# Fitting a nanobody to the helical face of RelE

This site on RelE, a bacterial addiction module toxin, posed a problem of mixed chemistry. Acidic target residues, including E14, D32, E33, E36 and E40, lay among nonpolar ones such as W5, L10, W17, V29 and F35. A binder had to cover greasy surface without stranding carboxylates away from water. All structures here were modeled, so every effect on binding is a prediction, not a measurement.

Target sequence: MKVIWTPQALQDSEAIWEYLVTKNPVAAVKMDELFETAAERLIEFPYMGHAGEISGTLEVFPHENYRLVYEVSGESVWILALVHTSQLWPPVK

Starting nanobody: QVQLQESGGGLVQAGGSLRLSCTVSGRLGLSAVLGWFRQAAGKGREFVAAMQWHRSTTYHTDSVKGRFTISKDSAKNTMYLQMNSLKPEDTAVYYCAHLRNPLGVRSPEEYDNWGQGTQVTVSS

Here is the predicted structure of the unmutated complex.
């Protein structure tokens, strides 16, 4: 089982990093570690997430303010998005 | 534990080109940076270029901007440094190195793993 970050999920992680690093570099580093740790746990426990808002996806919360959306396909876990809990998910339209 | 190995160095005439490779093993985190540094005889390690591995941001020192291009091949876990319009002052041992996140990208003391280096010699 391996974890693959989609281009959208990588873009989300970069945006979160850029937002946090200008305010608190320590918090930015910690948040990246939480995202990485959550994704690594999915290698061992791919179905630990709850059913996602989008059919066919699963979700975990690496931090109380961030949703990690993923799917399991074949021998891969696909990280689809990282979403702040104040944002709409799934996106309207 | 990230491990790094450089290759592609050699002797080239001024105005020539070389492409250096840095093959990476181990897991690269979300914010990982891979950098190129160089060390001329009797000098400290000097920043050349870097890239965030999973993201789009790249960095160059002013003296190589426009002449050197950093890139990667994710399938081969390899970073490249394309060096064009080489000058004798580019002569150095070139190293690739790993940094866990993009804080202090230009500072060699922030990097936690280093390759063994590859010699580039530019003759006039």
């Amino acid at each position: 089982m391996k974890v693959i970050w989609t281009p959208q999920a990588l873009q989300d992680s970069e945006a979160i990093w850029e937002y946090l690093v200008t305010k608190n570099p320590v918090a930015a580093v910690k948040m990246d570690e939480l995202f990485e740790t959550a994704a690594e746990r999915l290698i061992e426990f791919p179905y630990m997430g709850h059913a996602g808002e989008i059919s066919g996806t699963l979700e975990v919360f690496p931090h109380e303010n961030y949703r990690l959306v993923y799917e399991v396909s074949g021998e891969s876990v696909w990280i689809l998005a990282l979403v702040h809990t104040s944002q709409l998910w799934p996106p309207v339209k | 534990q990230v491990q790094l190995q450089e290759s592609g160095g050699g002797l080239v005439q001024a105005g020539g080109s070389l492409r250096l490779s840095c093959t990476v093993s181990g897991r690269l985190g979300l914010s990982a940076v891979l950098g190129w540094f160089r060390q001329a005889a009797g000098k400290g390690r000097e920043f050349v270029a870097a890239m965030q591995w999973h993201r789009s941001t790249t960095y160059h020192t002013d003296s190589v901007k426009g002449r050197f291009t950093i890139s990667k091949d994710s399938a081969k876990n390899t970073m490249y440094l394309q060096m064009n319009s080489l000058k004798p002052e580019d002569t150095a041992v070139y190293y690739c190195a790993h940094l866990r996140n993009p804080l202090g990208v230009r500072s060699p003391e922030e990097y936690d793993n280093w390759g063994q280096g590859t010699q580039v010699t530019v003759s006039s």

Numbering runs sequentially along each chain, without an antibody scheme. Each mutant was made from the running best, and replacements always refer to the binder.

## The acidic residues and target W17

The first mutant was R27K + R55K. In CDR1, R27 had formed a salt bridge with target E40. In CDR2, R55 had hydrogen-bonded to target S13, rested against E14 and paired with D32. Once these replacements were made, the binder was predicted to grip more tightly, and it became the running best.

Both lysines kept their salt bridges. K55 gave up the S13 bonds but reached target W17, while binder L30 settled against target D32. The slimmer lysine may have suited the space, though neither replacement was tested alone.

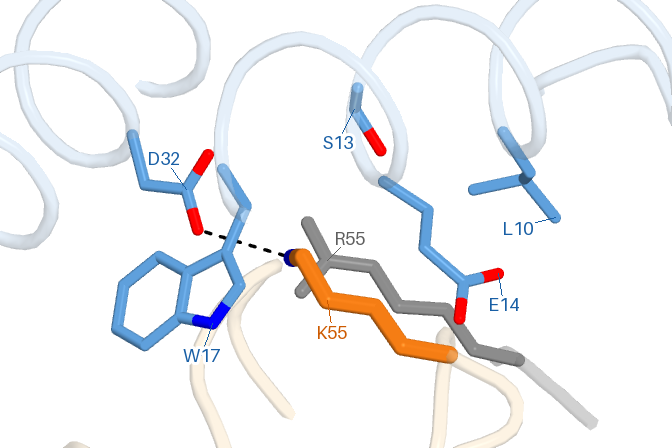
R55K is shown near target S13, E14, W17 and D32, with the old side chain gray, the new one orange and target residues blue. Dashes in these pictures mark polar contacts in a single prediction; the description keeps to bonds found in a majority of the models.

Next came G29R + Q52M + R100K. G29 had only grazed target E36, Q52 had brushed W17, and R100 in CDR3 was by then paired with target E33. The change increased predicted affinity, and all three replacements were carried forward.

R29 lay along target E36 and bridged to E40, M52 leaned on W17, and K100 had no lasting partner. A new charge pair and a nonpolar neighbor for the tryptophan plausibly outweighed the lost bridge.

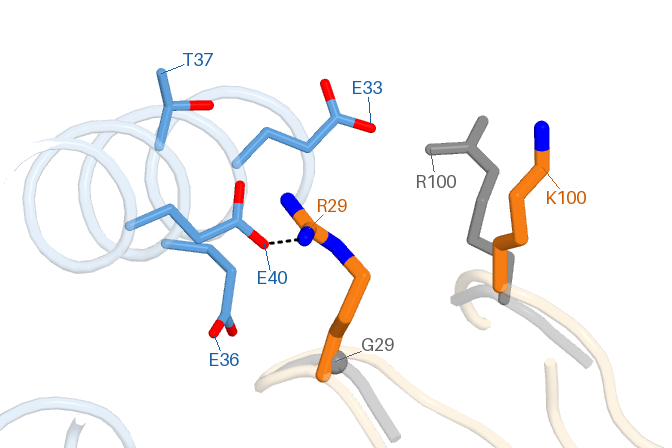
G29R and R100K are shown with target E33, E36, T37 and E40.

In K27R + A32G + L99A, K27 had been pairing with target E36, while binder A32 and L99 had no stable contacts. The model said this strengthened the interface, making it the running best.

R27 held the same bridge, the two smaller residues stayed clear of the target, and binder L30 gained contact with target S13 and E36. The loops may have seated better, but the contacts did not reveal which replacement mattered.

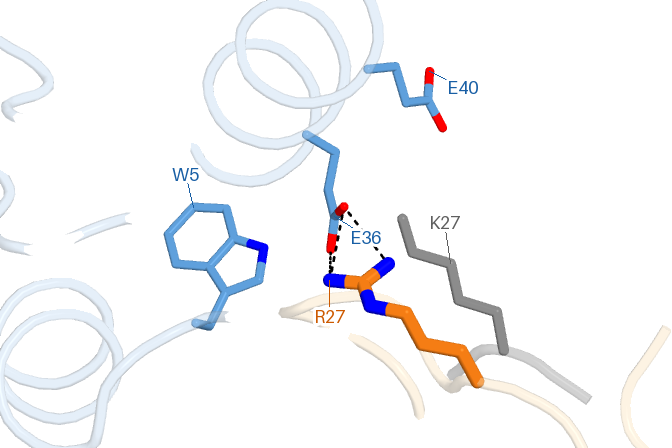
K27R is shown with target W5, E36 and E40.

R29G + M52Q + E110K followed. R29 now bridged target E33 and E40 and lay along E36, M52 touched W17, and binder E110 had no regular partner. The predicted effect on binding was unfavorable, so the running best stood.

G29 only skimmed target E36, Q52 still met W17, and K110 found nothing. Binder L30 also lost target S13, and L103 lost V26. The missing salt bridges were the likeliest cost, and added positive charge away from the interface did not make up the loss.

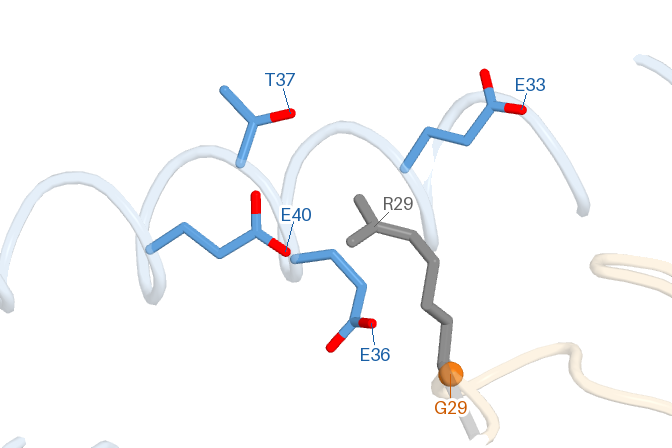
R29G is shown with target E33, E36, T37 and E40.

## CDR3 and the patch around target V29

R29N + N101F + L103I altered the bridging arginine and two CDR3 residues. N101 had touched target V29, and L103 had covered P25, V26 and V29. After these replacements, predicted affinity was much lower.

N29 made no salt bridges. F101 reached target V29 and E33, but I103 left the nonpolar patch. Isoleucine branches closer to the backbone than leucine, which may have spoiled the fit on top of the lost charge.

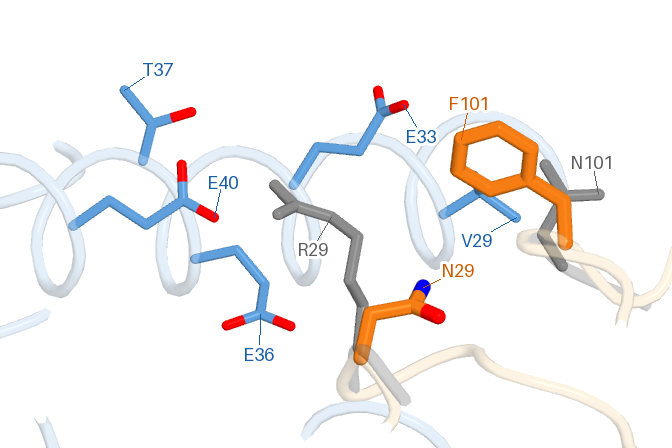
R29N and N101F are shown with target V29, E33, E36 and E40.

H54Y + N101L changed the histidine resting on target L10 and the asparagine beside target V29. This mutant was expected to bind less tightly than the running best.

Y54 retained target L10, while L101 lay against E33. Binder P102 shifted from target W17 to V29, and L103 lost P25 and V26. A larger residue at 101 may have displaced the CDR3 tip.

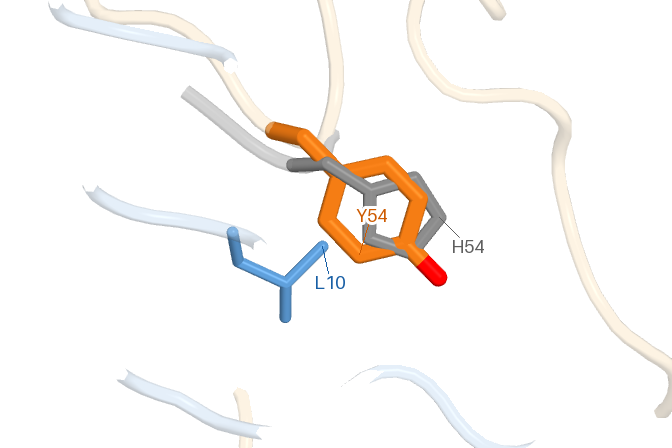
H54Y is shown beside target L10.

## CDR1 along the helices

R29Y + L30Y + S56N involved both CDR1 and CDR2. R29 supplied its salt bridges, and S56 hydrogen-bonded to target E14. L30 nestled among target W5, S13, D32, F35 and E36, with a backbone hydrogen bond to E36. With these replacements, the predicted grip was far looser.

The model could not place the binder reliably, leaving no contacts to interpret. Tyrosine may have been too bulky for the leucine's niche, but the other replacements could also have been responsible.

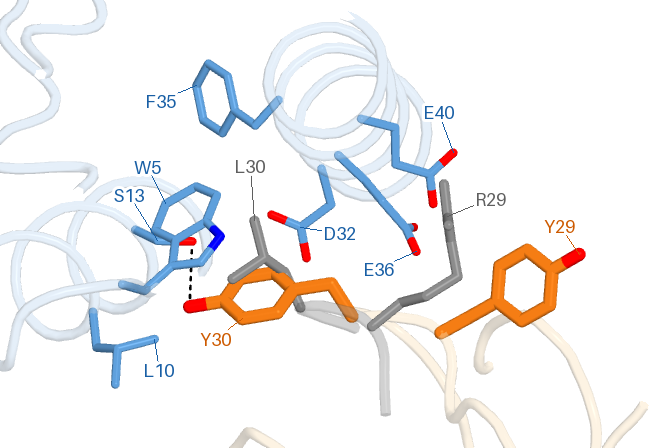
L30Y and R29Y are shown with target W5, S13, D32, F35, E36 and E40.

R27I + S31Y replaced the arginine paired with target E36 and the serine hydrogen-bonded to target D32. The change sharply decreased predicted affinity.

I27 made no lasting contact, although binder R29 picked up the E36 bridge. Y31 lay against target D32 and E33 without the hydrogen bond, and binder L30 lost target S13 and F35. The ring may have pushed its neighbor partly out of place.

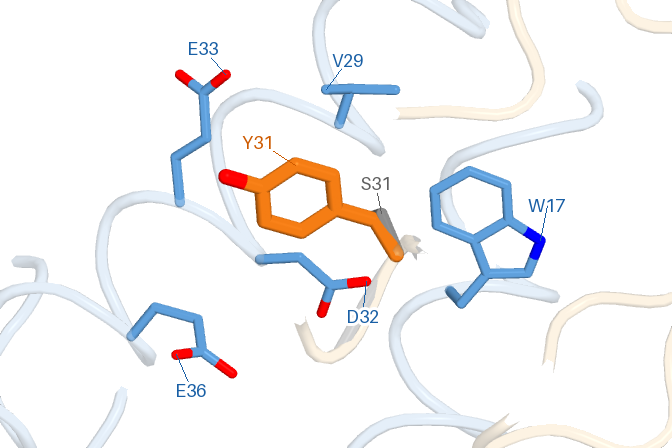
S31Y is shown with target W17, V29, D32, E33 and E36.

S31Y + S56G changed the serines that hydrogen-bonded to target D32 and E14, respectively. The model said this greatly weakened the interface.

No trustworthy arrangement of the complex emerged. Both mutants carrying Y31 had fared badly, which cast suspicion on it, though glycine also removed a hydroxyl suited to target E14.

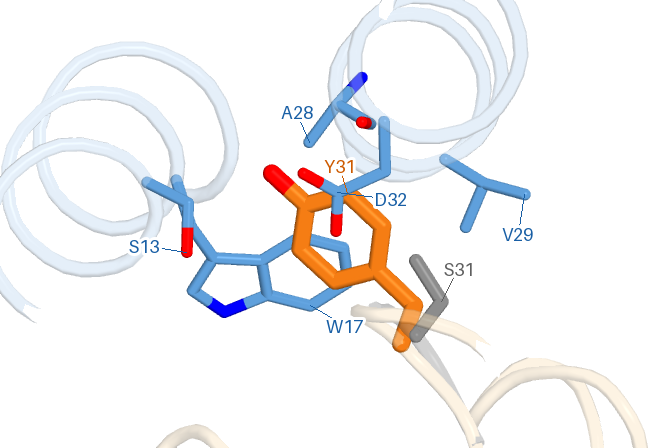
S31Y, laid onto the earlier design's pose, is shown with target S13, W17, V29 and D32.

L30S + M52V + N101E touched all three loops: L30 in its niche by target W5 and F35, M52 on W17, and N101 on V29. The computed effect on binding was strongly unfavorable.

The binder's position was again uncertain. Shortening two nonpolar side chains and bringing a carboxylate toward an acidic face were all plausible liabilities, and they could not be separated.

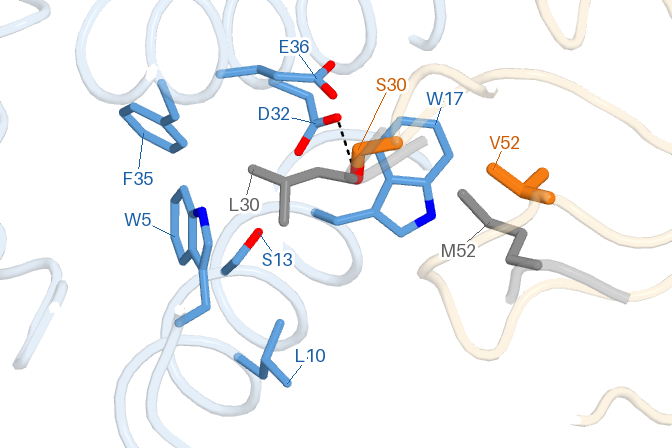
L30S and M52V are shown with target W5, S13, W17, D32, F35 and E36.

## CDR2 between target L10 and D32

In H54L + K55Y + L103H, H54 had touched target L10 and L103 had covered the P25 patch. K55 by then hydrogen-bonded to target S13, lay along E14 and W17, and bridged to D32. Afterward, modeled affinity was far lower.

The model settled on no dependable complex. Losing the charge beside target D32 and putting a polar ring on a greasy patch may both have contributed.

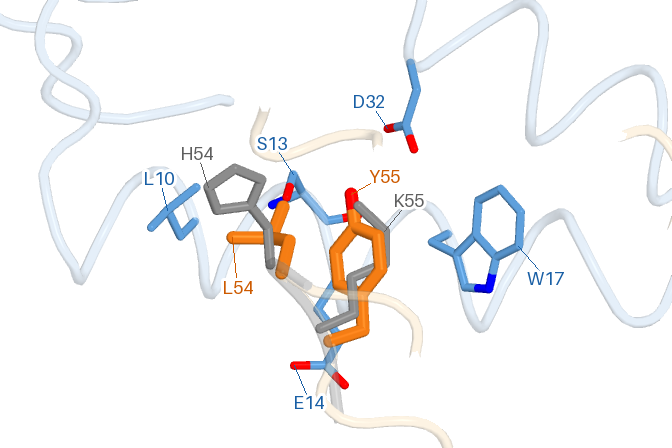
K55Y and H54L, laid onto the earlier design's pose, are shown with target L10, S13, E14, W17 and D32.

R29G + H54Q + K55R altered the bridge to target E33 and E40, the contact with L10, and the lysine paired with D32. This mutant was predicted to bind less tightly than the running best.

R55 preserved the lysine's contacts, but G29 formed no bridges and Q54 only brushed target L10 and E14. Binder R27 picked up target E40, while S56 lost its bonds to E14. With these other losses, the result said little about arginine versus lysine at 55.

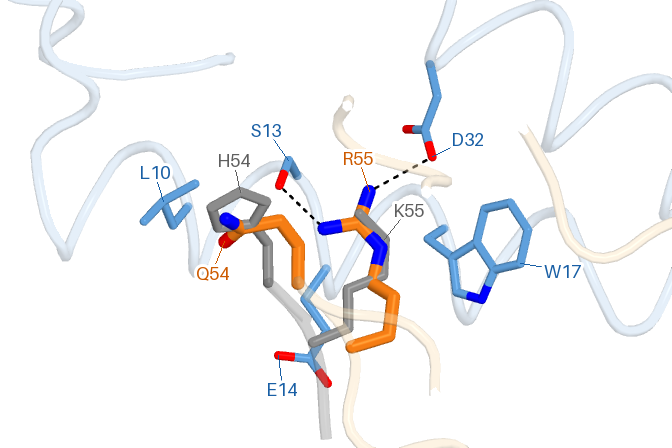
K55R and H54Q are shown with target L10, S13, E14, W17 and D32.

## Charge pairs and their nonpolar neighbors

R29Y + S31L + M52V replaced the partners of target E33 and E40, of D32, and of W17, respectively. Once it was made, the binder was expected to hold on much more loosely.

Y29 merely rested on target E36, and V52 no longer reached W17. L31 touched target W17, V29 and D32, but binder L30 lost D32, F35 and E36. The new nonpolar contacts apparently could not repay the lost polar bonds and the disturbed leucine.

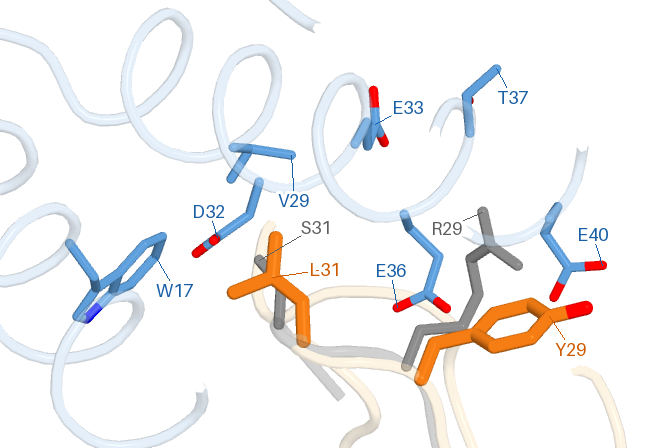
S31L and R29Y are shown with target W17, V29, D32, E33, E36 and E40.

R27E + M52P changed the arginine bridging target E36 and the methionine against W17. It greatly reduced predicted affinity.

Neither new residue engaged the target. Binder H54 lost target L10, although T57 gained a hydrogen bond to E18. Glutamate was probably repelled by the acidic surface, and proline may have distorted CDR2.

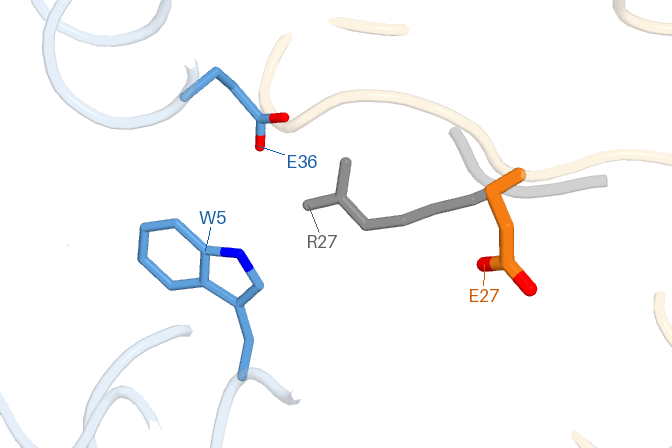
R27E is shown with target W5 and E36.

R29H + K55V exchanged the residues bridging target E33 and E40 on one side and D32 on the other. The model indicated a much weaker interface.

H29 touched only target E36, V55 touched only E14, and binder S56 lost its hydrogen bonds. Histidine is short and mostly neutral at physiological pH, so both positions probably lacked the reach and charge to pair with the acids.

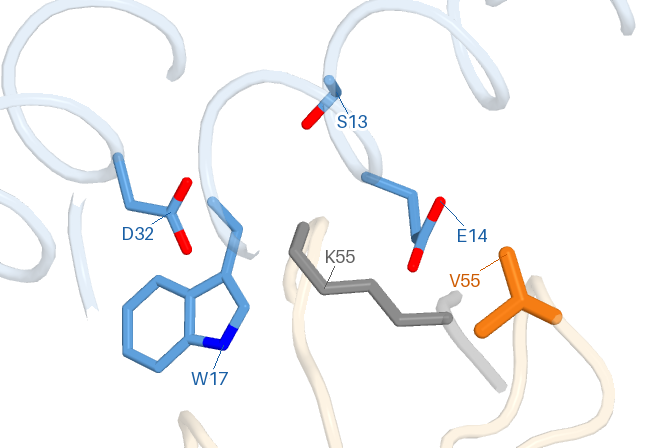
K55V is shown with target S13, E14, W17 and D32.

R29Y + K55D + L103F changed those same two charged residues, plus the leucine on target P25, V26 and V29. The predicted effect was heavily unfavorable.

No reliable binding position was found. Aspartate at 55 would have faced target E14 and D32, making repulsion likely, while the contribution of F103 remained unknown.

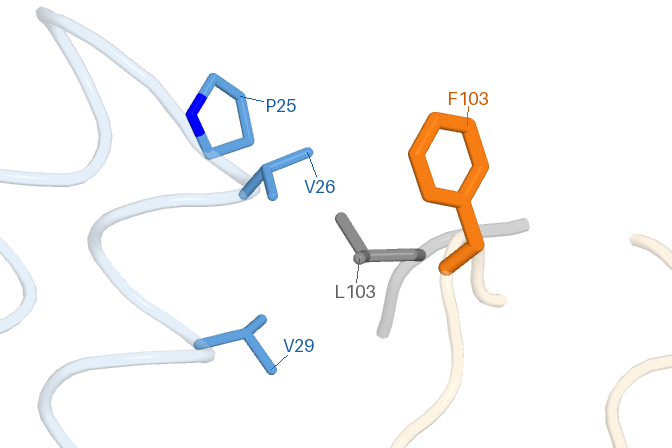
L103F, laid onto the earlier design's pose, is shown with target P25, V26 and V29.

R29G + S31A + M52Q replaced the bridging arginine, the serine bonded to target D32, and the methionine on W17. After this change, computed affinity was much lower.

G29 lost the bridges, though binder R27 reached target E40. A31 and Q52 both touched target W17, but A31 met D32 without a hydrogen bond. The milder decline of R29G + M52Q + E110K suggested that the serine hydroxyl mattered, although the mutants also differed at 110.

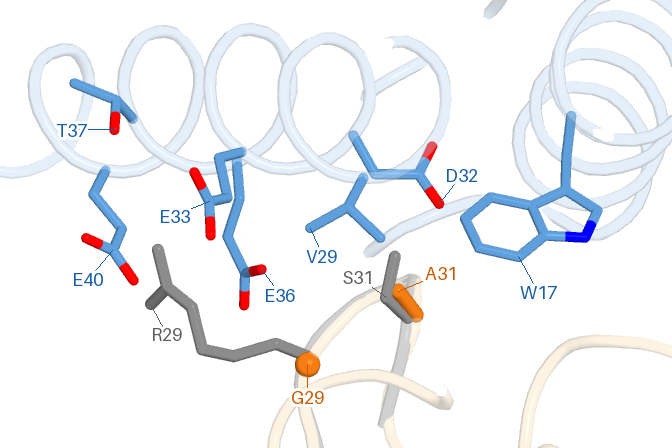
S31A and R29G are shown with target W17, D32, E33, E36 and E40.

## What the target asks of a binder

The overall best was the third mutant, which had a confidently modeled interface and was predicted to bind far better than the start. Its net replacements were G29R + A32G + Q52M + R55K + L99A + R100K.

Final nanobody: QVQLQESGGGLVQAGGSLRLSCTVSGRLRLSGVLGWFRQAAGKGREFVAAMMWHKSTTYHTDSVKGRFTISKDSAKNTMYLQMNSLKPEDTAVYYCAHAKNPLGVRSPEEYDNWGQGTQVTVSS

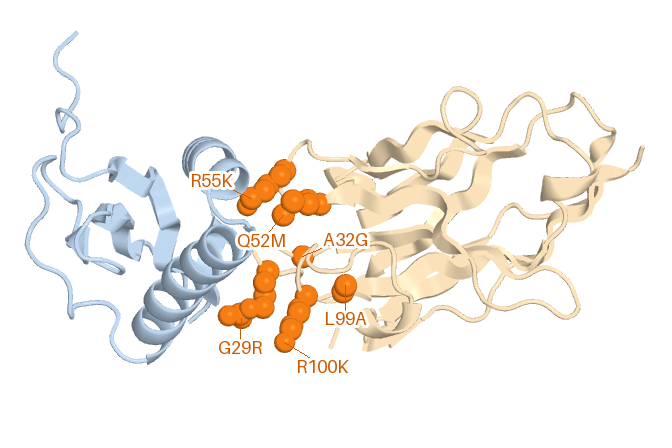
The final complex is shown with the target pale blue, the binder pale orange and side chains that differ from the start as orange spheres.

Because replacements always came in groups, the preferences at single positions remain inferences. The predictions favored long, positively charged side chains facing the acids: binder R27 at target E36, R29 at E33 and E40, and K55 at D32. They also favored small hydrogen-bonding residues, with binder S31 at target D32 and S56 at E14.

Nonpolar contacts appeared to depend on shape. The favored design placed binder L30 by target W5 and F35, M52 and P102 on W17, H54 on L10, a compact N101 on V29, and L103 across P25, V26 and V29.

The predictions argued against neutral residues at binder 29, neutral or acidic ones at 27 and 55, bulk at 31 or 101, short side chains at 52, and the substitutes tried for L30 and L103. Above all, they disfavored trading a salt bridge or hydrogen bond for more nonpolar surface.